# Side-chain changes in a minibinder against a SnoaL-like protein

The starting design is an 80-residue minibinder that rests a strand, a helix and its C-terminal tail against a bacterial SnoaL-like domain-containing protein. All structures and effects described here are computed predictions of the interface, not measurements.

Target sequence: MSRKEITKHFLTLCAKGDSREAFKLYASENLKHHNAYFKGDAETLMLAMEESHKQTPNKVFEIQRALEDGDTVAVHSRIVQGDQELAVMHIAKFEENKIVELWDFGQAVPKDIINENGMF

Starting design: GEKDVVPVPLLEDEDGTLIYFVVDKKPIDVDEEEIKAEVREALGGPDNVRFGWLSAPVPENATEEELKELFTEILDRAAL

Co-folded model of the target and the binder:
């Protein structure tokens, strides 16, 4: 699997409530992340994703596009969870075929968005 | 200080108890293992307690219910 396909599968597993499996398959033991709302260790983020699924189990996750350049993959996605629609960018940095560093950036999609092109 | 760290007891499930500490300052200067040990003892010594940490502004005099609502809201920020 390419790094791009690994990243897509990692995120898809997380979205389905299988974050433990996603991290086991694809994350380095010492993965660090940059989510602004959680401590930067892998276990904290994995548990937050697991708990988010328990509270909001029917998420829509749609990958819009994915780009790979060397050890870095960027995935632009649409997420719907509860009454919330989000545009999210995930960036994964690799060593070999393991994710060692993860970023996420999210923006709420406004209900009455003025931009006729939307966010996707 | 220790008042900058608020444990939120959130769930009991078949995997055990999940505790998230809410921190409104960074960096925090607390002994993580000591706080975890204190929480485990307070819960009657279960070995299946898992810990996570989140960063959010904690409202002054927040009730336990308000802290749980804050945590639920922040979970949507996990970006999946």

The binder's third strand pairs with a target loop, Trp53 and Ser55 making backbone hydrogen bonds to target Lys39 and Tyr37. On its second helix, Ile74 lies against target Tyr37 and Phe38, and Leu75 against the target helix bearing Ala48 and Glu51. The tail reaches target His90.

Each mutant is built on and compared with the reference, the best design so far. Residues belong to the binder unless identified as the target's.

## Leu11Lys/Glu32Asp

Engineered into the starting design, Leu11Lys/Glu32Asp is predicted to preserve binding. On the first strand, Leu11 only grazes target Glu51, whereas lysine forms a salt bridge with it. On the first helix, the shorter Asp32 loses the salt bridge and packing with target Lys39. Gain and loss may cancel, and neither change is kept.

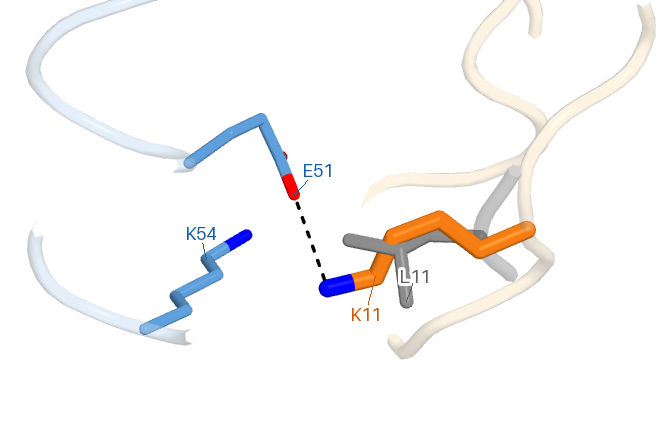
Leu11Lys, with the old side chain gray, the new one orange, and target Glu51 and Lys54 blue. In every panel, a dashed line is a polar contact in that particular model; only those that persist from model to model count as bonds in the text.

## Phe51Leu

Phe51Leu, compared with the reference, is predicted to leave affinity about the same. Both side chains merely brush target Leu47 from the third strand, so little seems to be at stake. Phenylalanine stays.

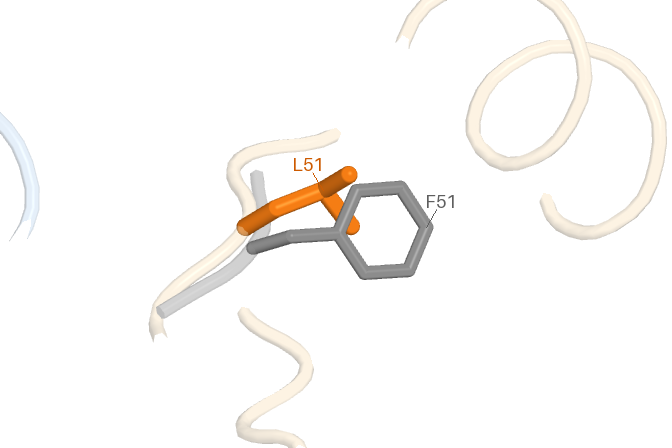
Phe51Leu, with no target residue near enough to draw.

## Arg50Lys/Ala78Lys

For Arg50Lys/Ala78Lys, the prediction is reduced binding. In the reference, third-strand Arg50 pairs with target Glu50, and tail residue Ala78 nestles against target Phe38 and Ala48. A long, charged lysine may fit that nonpolar spot poorly, but the mutant cannot be placed reliably on the target, so the cause is uncertain.

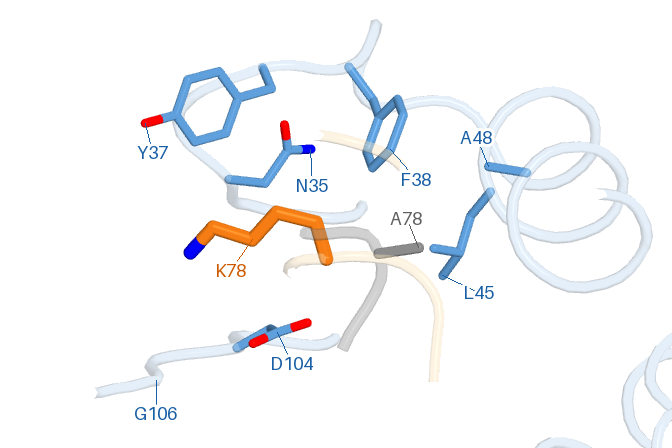
Ala78Lys among target residues including Tyr37, Phe38 and Ala48.

## Gly52Ile

Carrying Gly52Ile, the binder is expected to attach far more firmly. Glycine, on the third strand, scarcely reaches target Thr44, while isoleucine packs against target Phe38, Leu47 and Ala48. A branched, strand-favoring side chain covering this hydrophobic patch probably explains the gain, which comes despite Tyr20 losing hydrogen bonds to the target. This mutant becomes the reference.

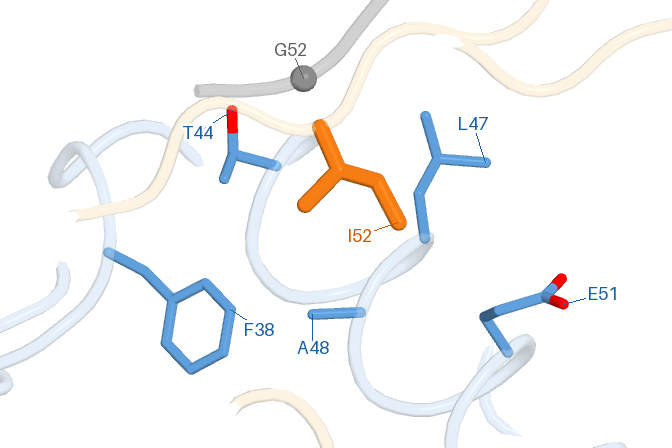
Gly52Ile with target Phe38, Thr44, Leu47, Ala48 and Glu51.

## Glu32Gly/Arg77Lys

Introduced into the new reference, Glu32Gly/Arg77Lys loosens predicted binding. Glycine gives up the contacts with target Lys39. At the end of the second helix, Lys77 still leans on target Tyr37 but lacks arginine's hydrogen bond to it. Either loss could be responsible.

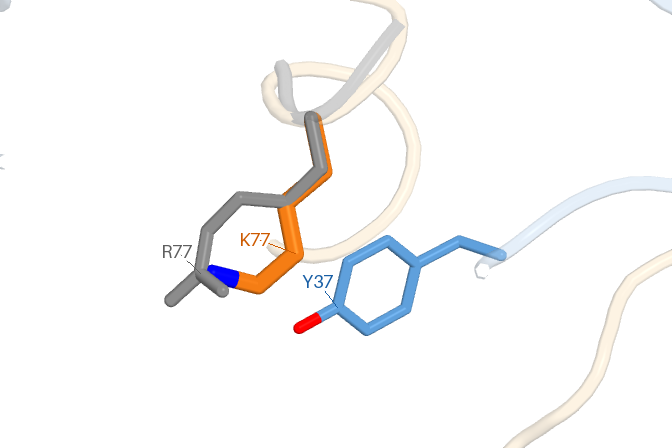
Arg77Lys beside target Tyr37.

## Val58Ala/Arg77Asn

Relative to the reference, Val58Ala/Arg77Asn is predicted to reduce affinity. Loop position 58 has no lasting target contact with either side chain. Asn77, like lysine, loses the hydrogen bond to target Tyr37, suggesting that this bond matters, although neither mutant isolates it.

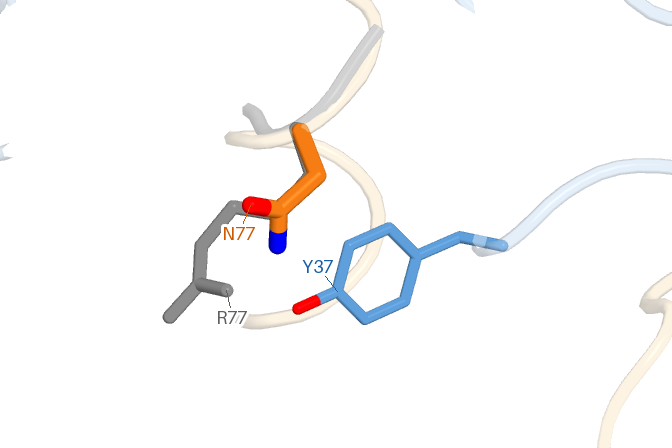
Arg77Asn beside target Tyr37.

## Glu32Trp/Ala78Glu

The computed verdict on Glu32Trp/Ala78Glu is much weaker binding. Tryptophan keeps the packing against target Lys39 without the salt bridge. Glu78 brings a negative charge against target Tyr37 and Phe38 and close to target Asp104. Repulsion and the cost of partly burying a charge are plausible causes.

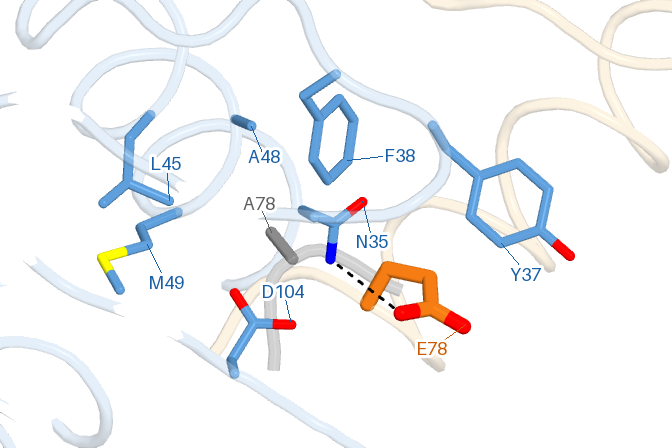
Ala78Glu among target residues including Tyr37, Phe38 and Asp104.

## Leu11Arg/Asp76Lys

With Leu11Arg/Asp76Lys, the binder is predicted to hold the target more firmly. Where leucine has no steady contact, Arg11 forms salt bridges with target Glu50 and Glu51, despite the nearby positive charges of target Arg20 and Lys54. On the second helix, Lys76 gives up aspartate's bonds to target Ser52, Thr56 and Lys59, retaining a backbone hydrogen bond to target Gln81.

The binder also shifts, and Asp13 pairs with target Arg20. The new charge network may outweigh the losses, though neither change can be credited alone. Both pass into the reference.

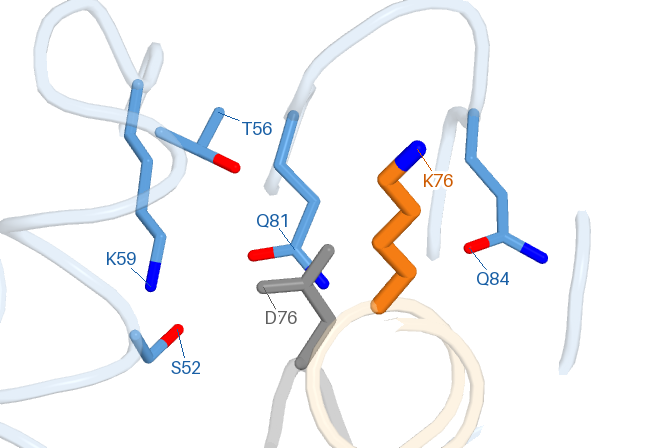
Asp76Lys with target Ser52, Thr56, Lys59, Gln81 and Gln84.

## Arg50Glu/Trp53Phe

Built into this reference, Arg50Glu/Trp53Phe weakens modelled binding. Position 50 trades a salt bridge with target Glu43 for one with target Arg20, but now sits near the like charge of target Glu50. Phe53 preserves strand pairing yet loses a backbone hydrogen bond to target Thr44. The binder moves, and Arg11 and Asp13 each lose a salt bridge, which may add to the cost.

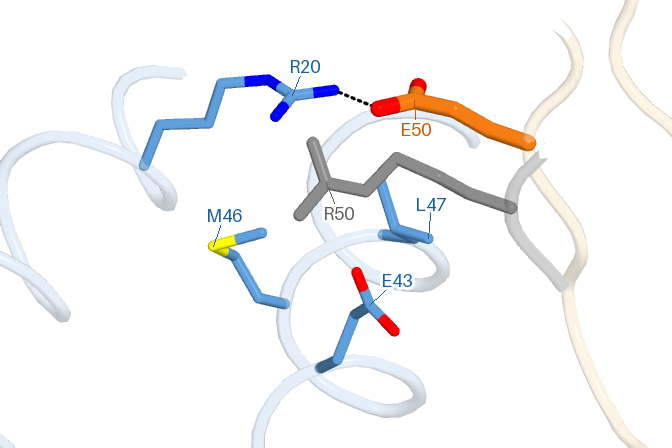
Arg50Glu with target Arg20, Glu43, Met46 and Leu47.

## Asp13Glu/Leu75Asn

Asp13Glu/Leu75Asn is predicted to bind less well than the reference. On the first strand, Glu13 reproduces aspartate's contacts. Leu75 spans target Ala48, Glu51 and Ser52, whereas polar asparagine touches only the serine, making lost packing the likelier explanation.

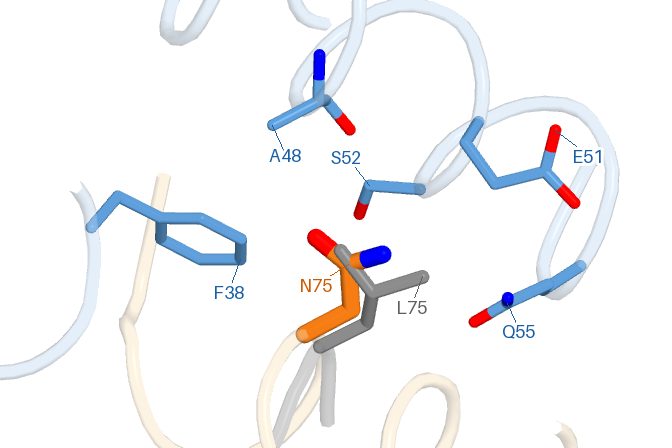
Leu75Asn with target Phe38, Ala48, Glu51, Ser52 and Gln55.

## Arg50Lys/Ala78Gly

For Arg50Lys/Ala78Gly, the prediction is lower affinity. Lys50 still rests on target Leu47 but no longer pairs with target Glu43. Gly78 exchanges packing against target Tyr37 for a backbone hydrogen bond to target Asn35, and may also make the tail too flexible.

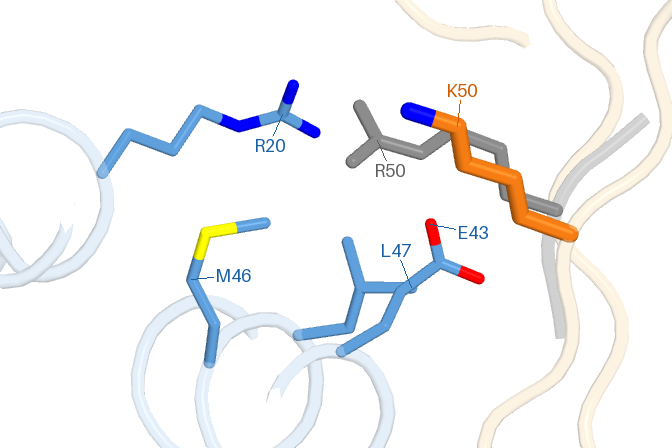
Arg50Lys with target Arg20, Glu43, Met46 and Leu47.

## Leu10Tyr/Leu80Asn

Carrying Leu10Tyr/Leu80Asn, the binder is expected to attach less firmly. On the first strand, Tyr10 keeps leucine's contact with target Glu51 and adds a hydrogen bond to target Gln55. Terminal Asn80 leaves target Phe38, Ala48 and Met49 for target Lys59 and Ile79, and the binder shifts. The new polar contacts apparently do not repay the lost hydrophobic packing and salt bridges.

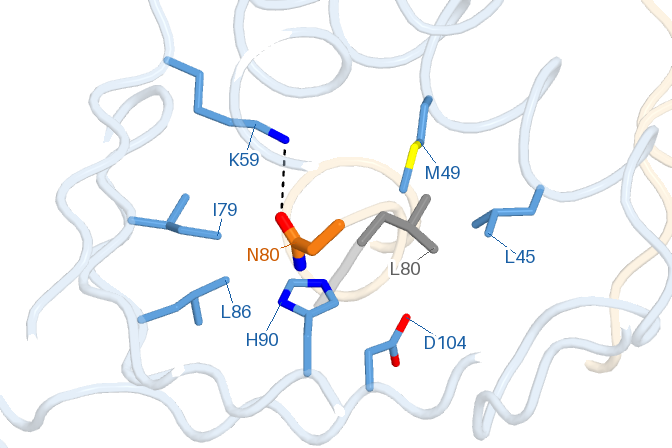
Leu80Asn among target residues including Met49, Lys59, Ile79 and His90.

## Lys76Leu/Ala79Phe

Engineered into the reference, Lys76Leu/Ala79Phe loosens predicted binding. Leu76 adds packing against target Thr56 and Gln81. In the tail, Ala79 touches only target Val88, while phenylalanine also reaches target Asp104 and Gly106. These gains do not explain the decline, though Asp13 does lose its salt bridge to target Arg20.

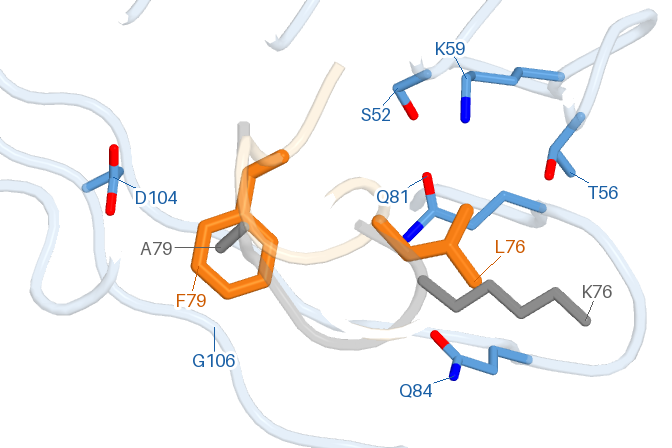
Lys76Leu and Ala79Phe among target residues including Thr56, Gln81, Asp104 and Gly106.

## Leu10Tyr/Ser55Asp

Leu10Tyr/Ser55Asp, compared with the reference, is predicted to reduce affinity. Here Tyr10 loses contact with target Glu51 and finds no replacement. Asp55 keeps the backbone bond to target Tyr37, although aspartate generally suits strands poorly. A shift of the binder separates Arg11 from target Glu50 and may contribute.

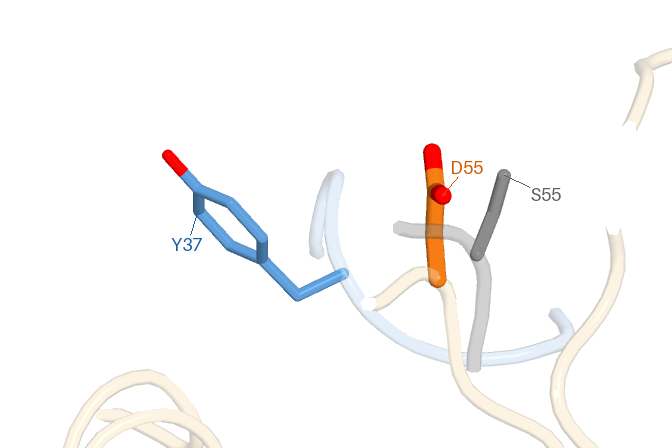
Ser55Asp beside target Tyr37.

## Leu75Arg/Leu80Ser

The computed result for Leu75Arg/Leu80Ser is far weaker binding. In the reference, these leucines together cover a surface that includes target Phe38, Ala48 and Met49. Charged and polar replacements probably suit it badly, but no reliable complex emerges to show their contacts.

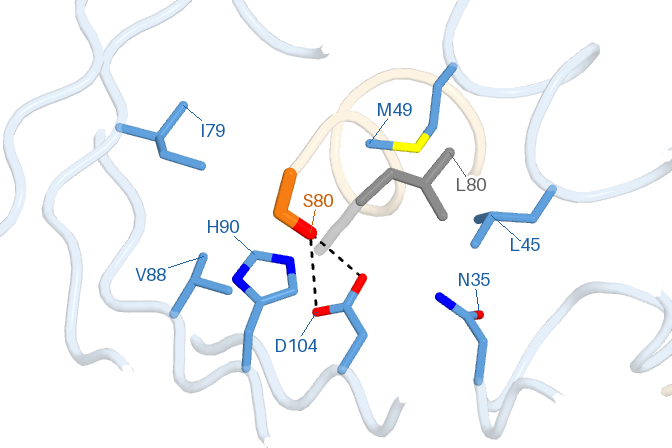
Leu80Ser among target residues including Met49, Ile79, Val88 and His90.

## Arg50Glu

With Arg50Glu alone, the binder is predicted to hold less firmly. Glutamate gains a salt bridge to target Arg20 but faces target Glu43, arginine's former partner, and target Glu50. The binder shifts and Arg11 loses a salt bridge. The acidic neighbors appear to count for more than the basic one.

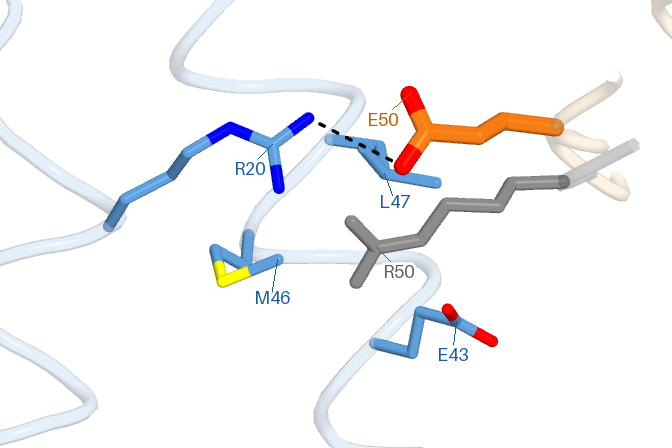
Arg50Glu amid target Arg20, Glu43, Met46 and Leu47.

## Asp24Leu/Glu32Phe

Introduced into the reference, Asp24Leu/Glu32Phe tightens predicted binding. Position 24, on the second strand, has no steady target contact before or after. Phe32 loses the salt bridge to target Lys39 but still packs against that residue, perhaps along its hydrocarbon stem. The contacts do not clearly explain the gain, and both changes join the reference.

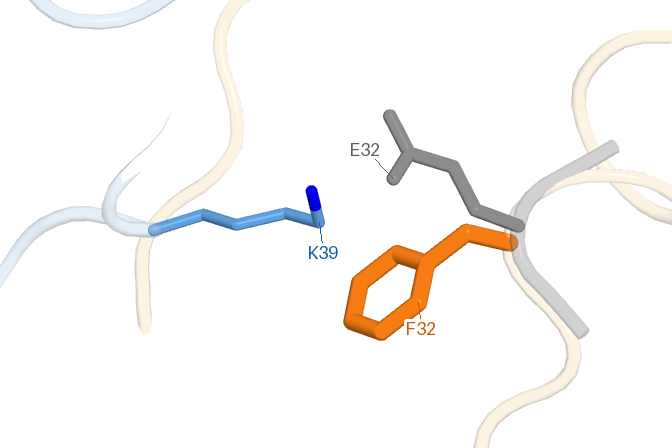
Glu32Phe beside target Lys39.

## Ala79Leu

Against the updated reference, Ala79Leu is predicted to preserve affinity. Leucine extends alanine's contact with target Val88 to target Asp104, Phe105 and Gly106, and adds a backbone hydrogen bond to target His90. More contact brings no evident benefit, so alanine stays.

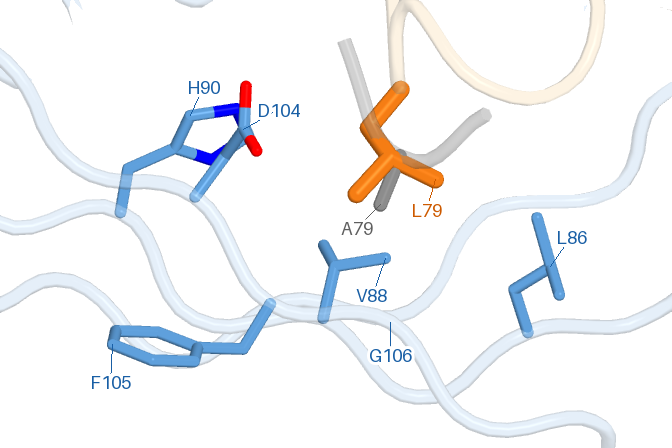
Ala79Leu with target Leu86, Val88, His90, Asp104, Phe105 and Gly106.

## Leu11Arg/Asp24Leu/Glu32Phe/Gly52Ile/Asp76Lys

The best design of the series combines these five changes. Its interface is modelled with confidence, and its predicted binding is far better than that of the starting design.

Final design: GEKDVVPVPLREDEDGTLIYFVVLKKPIDVDFEEIKAEVREALGGPDNVRFIWLSAPVPENATEEELKELFTEILKRAAL

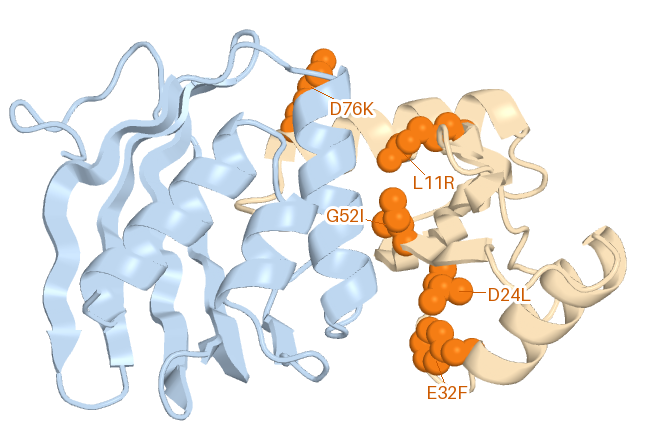
The final complex, with the target pale blue, the binder pale orange, and side chains that differ from the start as orange spheres.

The predictions favor hydrophobic cover over target Phe38, Leu47 and Ala48. Isoleucine at binder position 52 is the clearest case, being the only gain traced to a single change. Ile74, Leu75 and Leu80 supply further nonpolar contact, while the backbones of Trp53 and Ser55 pair with the target loop.

Around this core, the favored designs place arginine at 50 near target Glu43, and at 11 near target Glu50 and Glu51. They also keep Arg77 and a small alanine at 78, and set Phe32 against target Lys39. Most of these preferences rest on paired changes, with Lys76 accompanying Arg11 and Leu24 accompanying Phe32.

The predictions argue against glutamate at 50 and, less directly, against charge at 78 or polar residues at 75 and 80. Extra bulk at 79 adds contacts but offers no predicted advantage.